The starting design was an antibody Fv set against a mostly helical face of a carboxymuconolactone decarboxylase-like domain-containing protein from Alphaproteobacteria.

Target sequence: MALKKEDPAFQAGREMRKQLFGAGSIERLDAADDFHEPLENYVTAACFGETWTRPGLTLRERSLITMAICAALNRHTPLKRLVKCAVQNGATKEDIREVLLQTTLYIGVAGGVESWGLAAEALKEIDAY

Starting Fv: VH: QVQLVQSGAEVKKPGASVKVSCKASGYTLTLGTINWVRQAPGQGLEWMGDIHLVLNEKQYDKKFQGRVTMTRDTSISTAYMELSRLRSDDTAVYYCARGIIMSKTGKMEDVWGQGTTVTVSS VL: DIQMTQSPSFLSASVGDRVTITCRASQGISNTLAWYQQKPEKAPKRLIYAASRLESGVPSRFSGSGSGTEFTLTISSLQPEDFATYYCQQDYSTRWTFGQGTKLEIK

Modelled complex:
């Protein structure tokens, strides 16, 4: 399902994506082909426009929660993005480590070790290691 | 709230460089994109480029490509804009700005620095 | 690149007047347009975002409308503090573009 780009949720989501993930994320959204466009529009509106904008959790909390989910589901690229997003939203290196430790307890050492490596890579890429 | 505090006024000679800083202050920072906008005396607003404070991704307007360098230091929440090979028509007020900042209430806000006057004269 | 053209560039009006400023985009920008007010020696202040949504604390005499390529800012009853320069700005692309400005002066 794709939302209309004129919808307020899409506009709010586009701005949220720009804030969290920079111009590159918006360039990817704007360059989406007809196969990817429905997904990009849905993610922009529903995820970033309607969910990430809600006041019930801070952007920091949302970043850490989503980071843990990506680690648990072995979503490598999203995991690295969410580590950077967490830093952007005020998480410390120590906060990230605590979340990974908590997550490792419930997903096992094999999943945990890989997630720690990816998080370290992400932190090094933004000079926060 | 969040405030953007810029470095003080600069007087430069043609051919020199200037580096303007923009520090985000106030607690619970969302480190995002800082835009740089200048305004020559009596003129309109001119976007120069932006930098993402965390990702270090940069965009420069074509007019300034090759003369502008935007950098950041994430540890002190500060963005920098350096303009080289200054000319008299670079005399302007230089602003840093953020587009939208999400607060705990979900409200969107516009934040601009106070501006830094750069004067380029012989 | 997206070009933004404001009209008029200069407007002379009296307190109490209804004034309208227009802004045209060189391509469709949906509703991703902001209106800024700038007073001398001050940073610009955003009044309206998303074409029609007022910033917190902005008087209700300010309103915005439009989508696509044509947008308007209306001040329904001009007050003395409204004499300033007004800019439209697109944020649809990854890059900001400002209109050239409209200077609103007292008649």
């Amino acid at each position: 399902m794709a939302l209309k780009k004129e919808d307020p949720a899409f506009q709010a989501g586009r701005e949220m994506r720009k804030q969290l993930f920079g111009a590159g994320s918006i360039e990817r959204l704007d360059a989406a082909d007809d196969f990817h466009e429905p997904l990009e529009n849905y993610v922009t509106a529903a995820c970033f426009g309607e969910t990430w904008t809600r006041p019930g959790l801070t952007l920091r909390e949302r970043s850490l929660i989503t980071m843990a989910i990506c680690a648990a589901l072995n979503r490598h690229t999203p995991l690295k993005r969410l580590v950077k997003c967490a830093v952007q939203n005020g998480a410390t290196k120590e906060d990230i480590r605590e979340v990974l430790l908590q997550t490792t307890l419930y997903i096992g050492v094999a999943g945990g070790v890989e997630s720690w490596g990816l998080a370290a890579e992400a932190l090094k890429e933004i000079d926060a290691y | 709230q969040v405030q953007l505090v810029q470095s003080g006024a600069e007087v430069k000679k043609p051919g020199a460089s200037v580096k303007v800083s923009c520090k985000a202050s106030g607690y619970t920072l969302t480190l995002g994109t800082i835009n740089w906008v200048r305004q020559a005396p009596g003129q309109g607003l001119e976007w120069m480029g932006d930098i993402h404070l965390v990702l270090n991704e940069k965009q420069y307007d074509k007019k300034f490509q090759g003369r502008v360098t935007m950098t950041r230091d994430t540890s002190i929440s500060t963005a920098y804009m350096e303009l080289s090979r200054l000319r008299s028509d670079d005399t302007a007020v230089y602003y840093c700005a953020r587009g939208i900042i999400m607060s705990k209430t979900g409200k969107m806000e516009d934040v601009w620095g106070q501006g830094t006057t750069v004067t380029v004269s012989s | 690149d997206i070009q933004m053209t404001q009209s008029p560039s200069f407007l002379s009006a009296s307190v109490g007047d209804r004034v309208t400023i227009t802004c045209r985009a060189s391509q469709g920008i949906s509703n991703t347009l902001a209106w800024y007010q700038q007073k001398p020696e001050k940073a610009p202040k955003r009044l309206i975002y998303a074409a029609s949504r007022l910033e917190s604390g902005v008087p209700s005499r300010f309103s915005g409308s439009g989508s696509g390529t044509e947008f308007t800012l209306t001040i329904s009853s001009l007050q003395p503090e409204d004499f300033a320069t007004y800019y439209c700005q697109q944020d649809y692309s990854t890059r900001w573009t400002f209109g050239q400005g409209t200077k609103l002066e007292i008649k």

All structures and binding outcomes here were predicted by computer, not measured. Numbering is sequential along each chain, and residues without a VH or VL label belong to the target.

VH Leu31, VH His52 and VH Val54 gathered around Gln88, VH Leu55 lay against Phe21 and Lys84, and framework VH Arg72 formed a salt bridge with Asp127. CDR-L1 met Gln11, while in CDR-L3, VL Asp91 paired with Lys18 but sat near the like-charged Glu15.

## Mutant 1: VH G99I and VH M108L

Both mutations fell in CDR-H3, where neither old residue had a stable target contact. The pair was predicted to be tolerated, without gain, so the starting design remained the current lead. Both new side chains reached Glu15, and VH Ile99 made a backbone hydrogen bond to Gln19. Aliphatic packing against a charged residue may have been worth little.

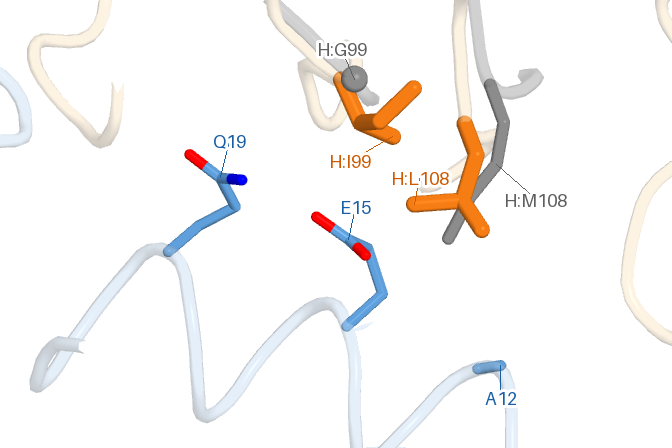
VH M108L and VH G99I near Ala12, Glu15 and Gln19, with old side chains gray, new ones orange and target residues blue. Here and below, any dashes link polar atoms that lie close in one sampled model; some don't hold up in repeat predictions, and the text doesn't count them.

## Mutant 2: VH V54T and VL T94L

VH Val54 had rested on Lys84, Gln88 and Ile126, and VL Thr94 on Ala23, Ile26 and Glu27. The prediction came out about level, and neither mutation was kept. The replacements gave up Lys84 and Ala23 respectively, and VH Leu31 lost a hydrogen bond to Gln88, but apparently enough packing survived.

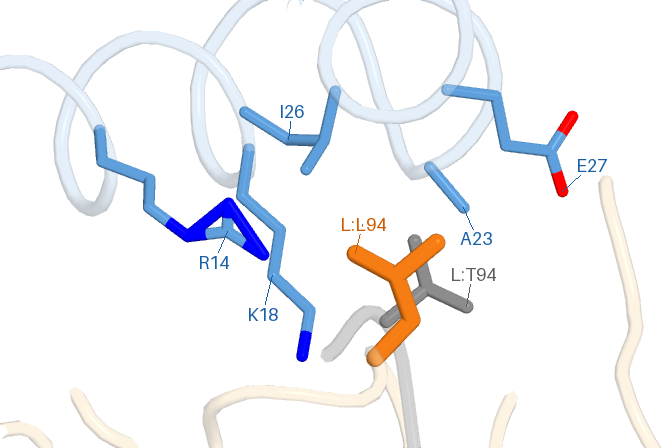
VL T94L with Ala23, Ile26 and Glu27.

## Mutant 3: VH M102D and VL N31Y

VH Met102 had no settled partner, while VL Asn31 touched Gln11. These mutations were expected to neither help nor hurt. The tyrosine added Glu6, the aspartate grazed Leu59, and VH Arg98 gained a salt bridge to Glu15. Lost contacts between VH Leu31 and Gln88 may have offset those gains.

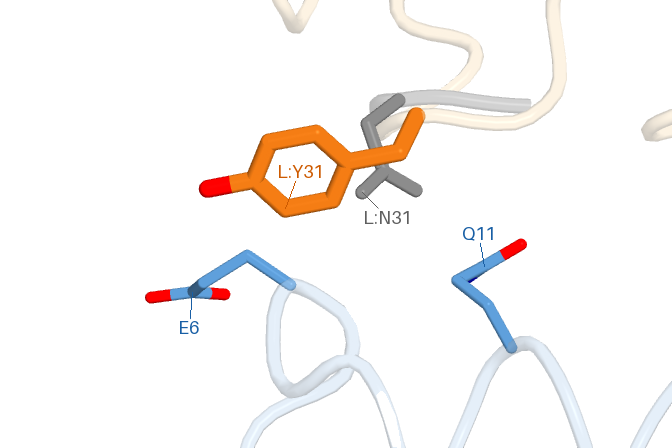
VL N31Y beside Glu6 and Gln11.

## Mutant 4: VH L55E and VL S93N

VH Leu55 had leaned on Phe21 and Lys84, and VL Ser93 had brushed Arg14 and Lys18. The mutant came out behind in the prediction. The glutamate hardly reached either neighbor, the asparagine only skimmed Arg14, and the Asp127 salt bridge disappeared, despite new polar contacts elsewhere. A nearby lysine does not guarantee an ion pair, and this spot probably suited a nonpolar side chain better.

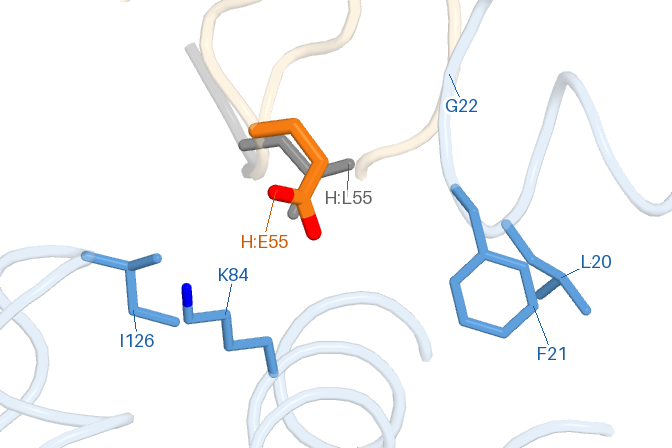
VH L55E near Phe21, Lys84 and Ile126.

## Mutant 5: VH V54W and VL S30L

VH Val54 sat among Lys84, Gln88 and Ile126, and VL Ser30 hydrogen-bonded to Gln11. Replacing them was predicted to be damaging. The tryptophan met Val87 and Gln88 and the leucine found Lys5 and Phe10, but VH Leu31 lost its hydrogen bonds to Gln88 and the Asp127 salt bridge broke. The bulky indole may have pushed these partners apart.

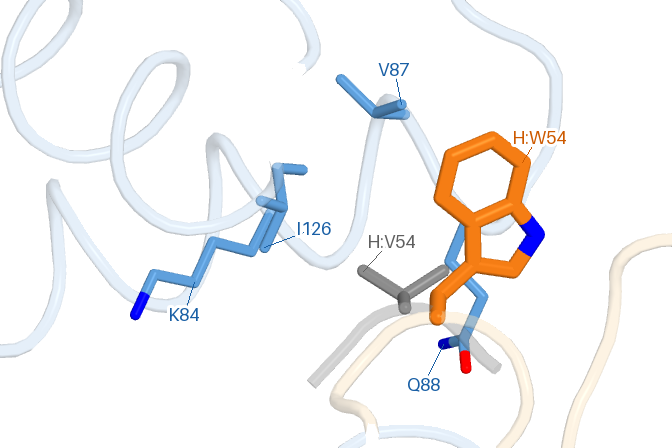
VH V54W among Lys84, Val87, Gln88 and Ile126.

## Mutant 6: VH L31T and VH H52F

VH Leu31 had held Gln88 through packing and backbone hydrogen bonds, while VH His52 hydrogen-bonded to Gln88 and the Gln19 backbone. The pair was predicted to be advantageous and became the current lead.

The pose shifted, with VH Phe52 lying against Phe21, Gly22 and Gln88. VH Thr31 still touched Gln88, the VH Gly32 backbone now hydrogen-bonded to it, and VL Tyr92 settled onto Arg14. Glycine leaves the backbone exposed, so Gly22 and its aromatic neighbor plausibly offered a good seat for a flat, nonpolar ring.

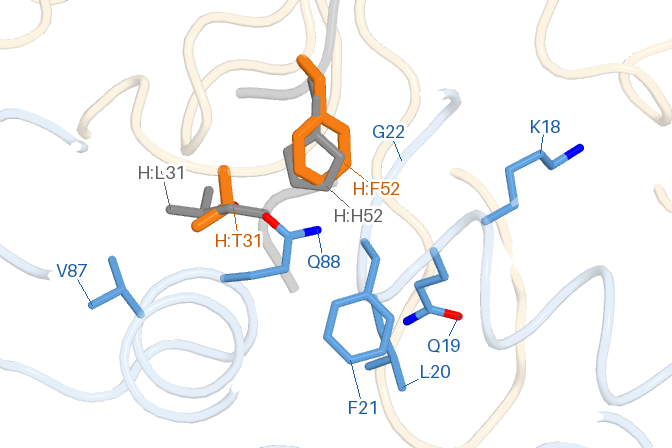
VH H52F and VH L31T with Gln19, Phe21, Gly22 and Gln88.

## Mutant 7: VL T32N and VL D91E

In the new pose, VL Thr32 contacted Glu15, and VL Asp91 held Lys18 by a salt bridge and a backbone hydrogen bond. The change was expected to hurt. VL Glu91 kept only the hydrogen bond, VL Asn32 made scant contact with Glu15, and VH Gly32 lost its bond to Gln88. Glutamate's extra methylene may have misplaced the charge.

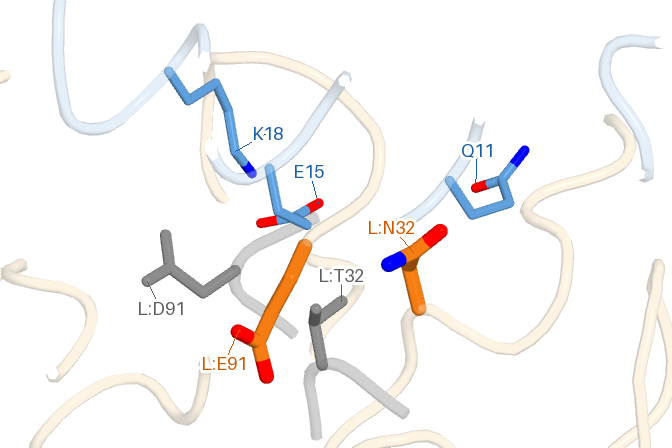
VL D91E and VL T32N near Gln11, Glu15 and Lys18.

## Mutant 8: VH K104D and VL S30G

VH Lys104 had rested on Thr58, and VL Ser30 by now only grazed Gln11. This mutant came out ahead in the prediction, and both mutations were carried forward. The new residues made only faint contacts, the aspartate with Pro55 and Thr58 and the glycine with Gln11. VL Ser93 gained a backbone hydrogen bond to Lys18, but VL Asp91 was again close to Glu15, so the contacts gave no clear explanation.

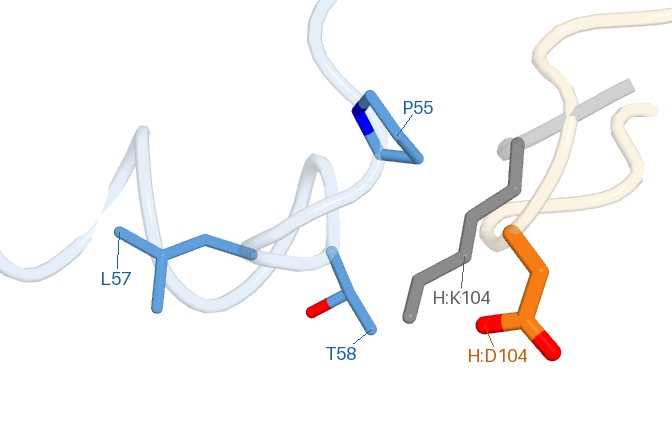
VH K104D beside Pro55, Leu57 and Thr58.

## Mutant 9: VH G32T and VH G106L

VH Gly32 supplied a backbone hydrogen bond to Gln88, whereas VH Gly106 had no lasting contact. The prediction put this pair behind the current lead. The leucine reached Glu15 and Met16, but the pose moved, VH Thr32 lacked the hydrogen bond, and VH Phe52 left Phe21 and Gln88. A branched side chain may have fitted poorly in this part of CDR-H1.

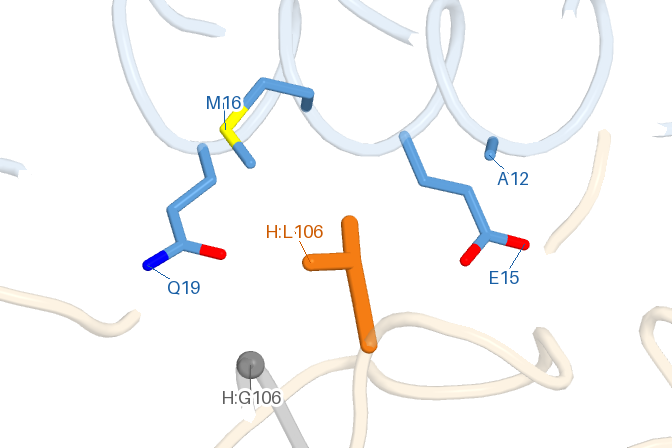
VH G106L near Glu15, Met16 and Gln19, with the previous binder overlaid on the new pose.

## Mutant 10: VH Q59Y and VL T94L

VH Gln59 had lightly touched Ala23 and Glu27, and VL Thr94 sat on Ala23 and Ile26. Together the mutations were predicted to be damaging. The leucine added Glu27, which the tyrosine merely brushed, and neither observation explained the loss. VL T94L had been tolerated in mutant 2, casting some suspicion on the tyrosine, although the background differed.

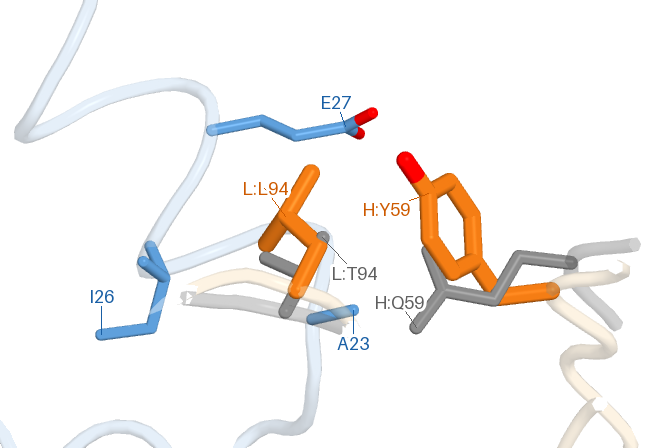
VL T94L and VH Q59Y facing Ala23, Ile26 and Glu27.

## Mutant 11: VH F52H and VL G30N

VH Phe52 covered Phe21, Gly22 and Gln88, while VL Gly30 scarcely met Gln11. This combination was expected to hurt badly. The restored histidine bonded to the Gln19 backbone but lacked the phenylalanine's packing. The asparagine reached Glu6, and VL Asp91 lost its backbone bond to Lys18. A hydrogen bond seemed a poor exchange for the phenyl ring's contacts.

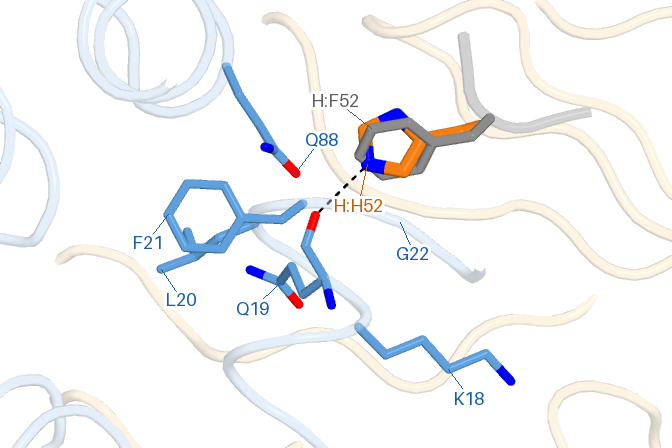
VH F52H with Gln19, Phe21, Gly22 and Gln88.

## Mutant 12: VH T31I and VH G106L

VH Thr31 lay against Gln88, and VH Gly106 had no regular partner. The mutant fell behind in the prediction. The isoleucine kept Gln88 and the leucine added Met16, leaving the result unexplained by contacts. VH G106L had now appeared in two unfavorable pairs, but never alone.

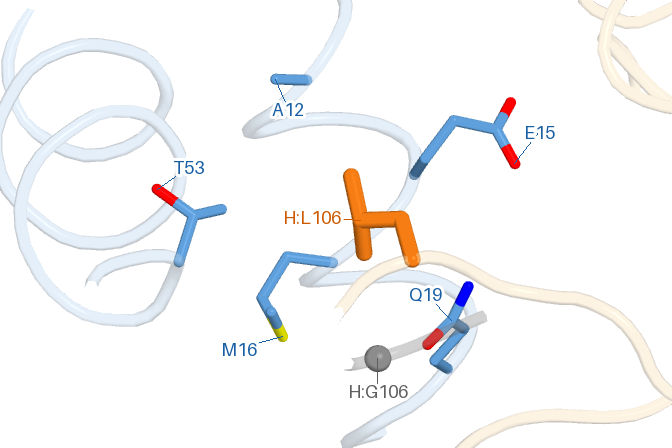
VH G106L near Glu15, Met16 and Thr53.

## Mutant 13: VH I101L and VH M108L

VH Ile101 had only skimmed Gln19, and VH Met108 made no consistent contact. The swaps were predicted to be tolerated, leaving the current lead unchanged. VH Leu101 sat more firmly on Gln19, while VH Leu108 stayed unengaged. Such conservative exchanges probably altered too little to matter.

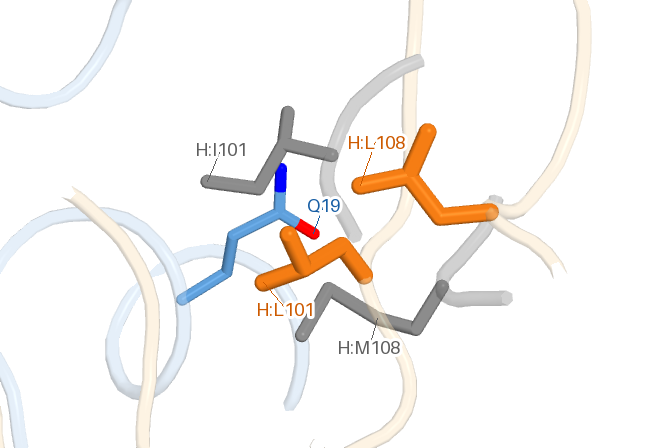
VH I101L and VH M108L with Gln19, the previous binder superimposed on the new pose.

## Mutant 14: VH L55I and VL Y92N

VH Leu55 contacted Lys84, and VL Tyr92 both lay against Arg14 and made a backbone hydrogen bond to it. The pair was predicted to be severely damaging. No reliable pose emerged, so new contacts could not be assigned. Aromatic rings pair well with arginine, making the lost tyrosine a plausible cause, though isoleucine's different branching could have contributed.

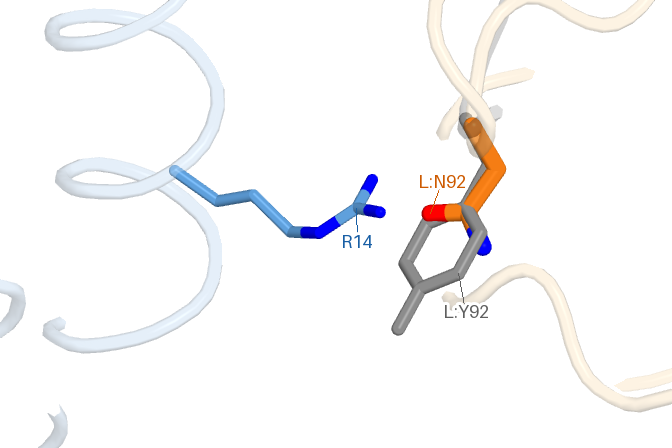
VL Y92N beside Arg14, with the mutant placed on the earlier design's pose.

## Mutant 15: VH F52M and VL N31S

VH Phe52 was seated on Phe21, Gly22 and Gln88, while VL Asn31 had marginal contact with Gln11. The mutations were expected to hurt. The serine remained marginal, the methionine retained only Gly22, and VH Gly32 lost its bond to Gln88. Hydrophobicity alone apparently could not replace the ring's broad face.

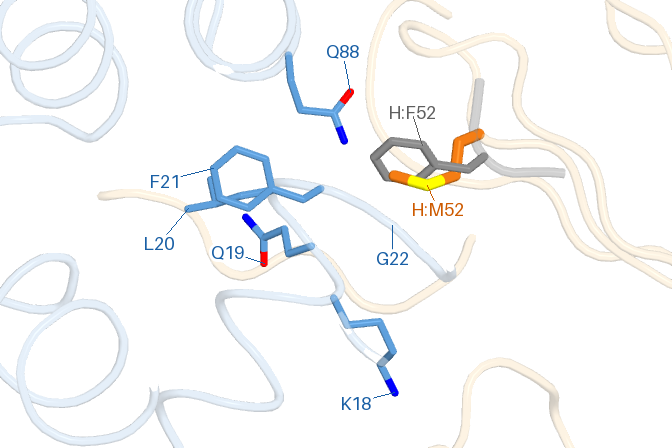
VH F52M near Phe21, Gly22 and Gln88.

## Mutant 16: VH G106R and VH D110E

Neither old CDR-H3 residue had engaged the target consistently. The mutant came out ahead in the prediction and became the current lead.

VH Arg106 lay along Thr53, Pro55 and Leu59 and hydrogen-bonded to the Thr53 backbone. VH Ile101 gained Met16 and Leu59, and VH Ser103 paired backbone to backbone with Leu59. Arginine offers a long stem and a hydrogen-bonding tip, which may explain why it engaged this loop when leucine had gone toward Met16. VH Glu110 found no stable partner, but an indirect contribution remained possible.

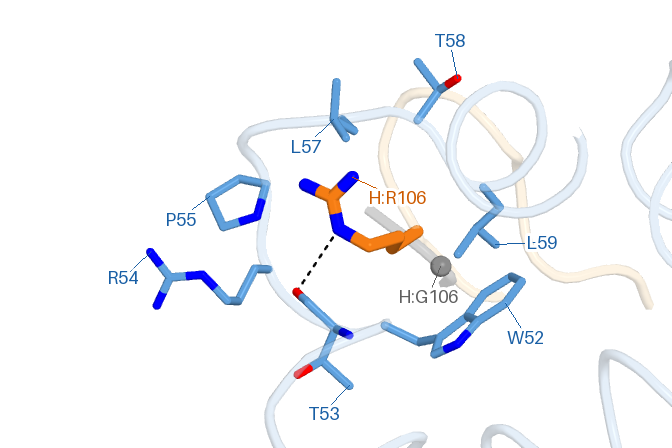
VH G106R with Thr53, Pro55 and Leu59.

## Mutant 17: VH F52H and VH M108T

VH Phe52 still covered Phe21, Gly22 and Gln88, and VH Met108 now rested on Glu15 and Gln19. The prediction placed this mutant far behind. The histidine made only glancing contacts, the threonine had no stable ones, VH Gly32 lost its Gln88 bond, and VH Ile101 left Met16 and Gln19. The echo of mutant 11 implicated the missing phenylalanine, though losing the methionine may also have mattered.

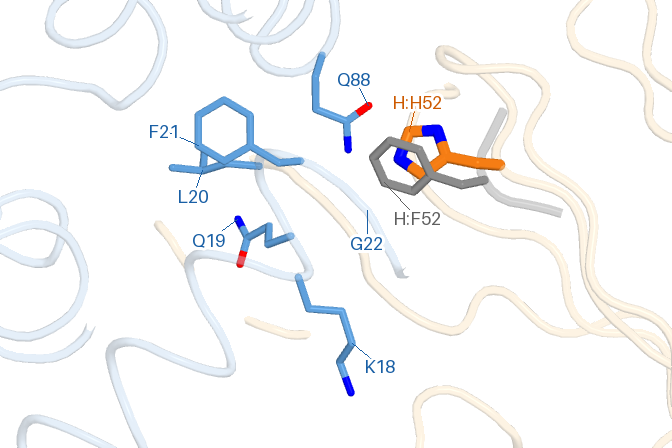
VH F52H among Gln19, Phe21, Gly22 and Gln88.

## What this target wants

The best design was mutant 16, with predicted binding far better than the start. It carried VH L31T, H52F, K104D, G106R and D110E, plus VL S30G.

Final Fv: VH: QVQLVQSGAEVKKPGASVKVSCKASGYTLTTGTINWVRQAPGQGLEWMGDIFLVLNEKQYDKKFQGRVTMTRDTSISTAYMELSRLRSDDTAVYYCARGIIMSDTRKMEEVWGQGTTVTVSS VL: DIQMTQSPSFLSASVGDRVTITCRASQGIGNTLAWYQQKPEKAPKRLIYAASRLESGVPSRFSGSGSGTEFTLTISSLQPEDFATYYCQQDYSTRWTFGQGTKLEIK

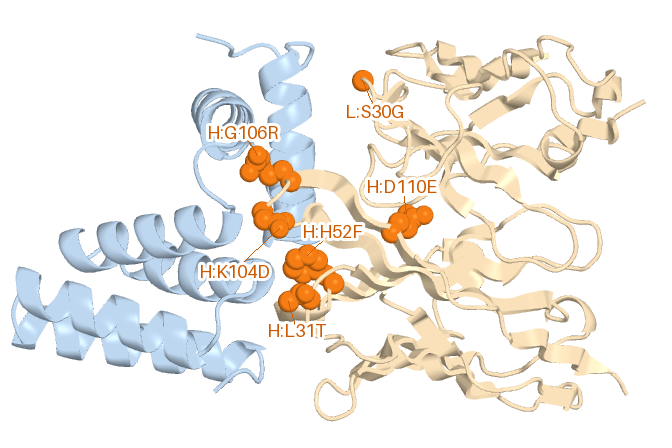
The final complex, with the target pale blue, the binder pale orange and side chains changed from the start as orange spheres.

Because mutations came in pairs, preferences at single positions are inferences. The predictions most consistently favored phenylalanine at VH 52, against Phe21, Gly22 and Gln88. Around Gln88 they favored compact residues (VH Thr31, VH Gly32 and VH Val54), with nonpolar VH Leu55 on Lys84 and VH Arg72 paired with Asp127. In CDR-H3 they favored a long hydrogen-bond donor at VH 106 for the Thr53 loop, supported by VH Ile101 and VH Ser103 at Leu59. In CDR-L3 they favored the short acid VL Asp91 for Lys18 and aromatic VL Tyr92 for Arg14.

The predictions disfavored mutants with histidine or methionine at VH 52, added bulk at VH 32 or VH 54, an acid at VH 55, leucine at VH 106, a longer acid at VL 91, or asparagine at VL 92. Extra hydrophobic contact with Glu15, Met16 or Glu27 was not enough to improve predicted binding.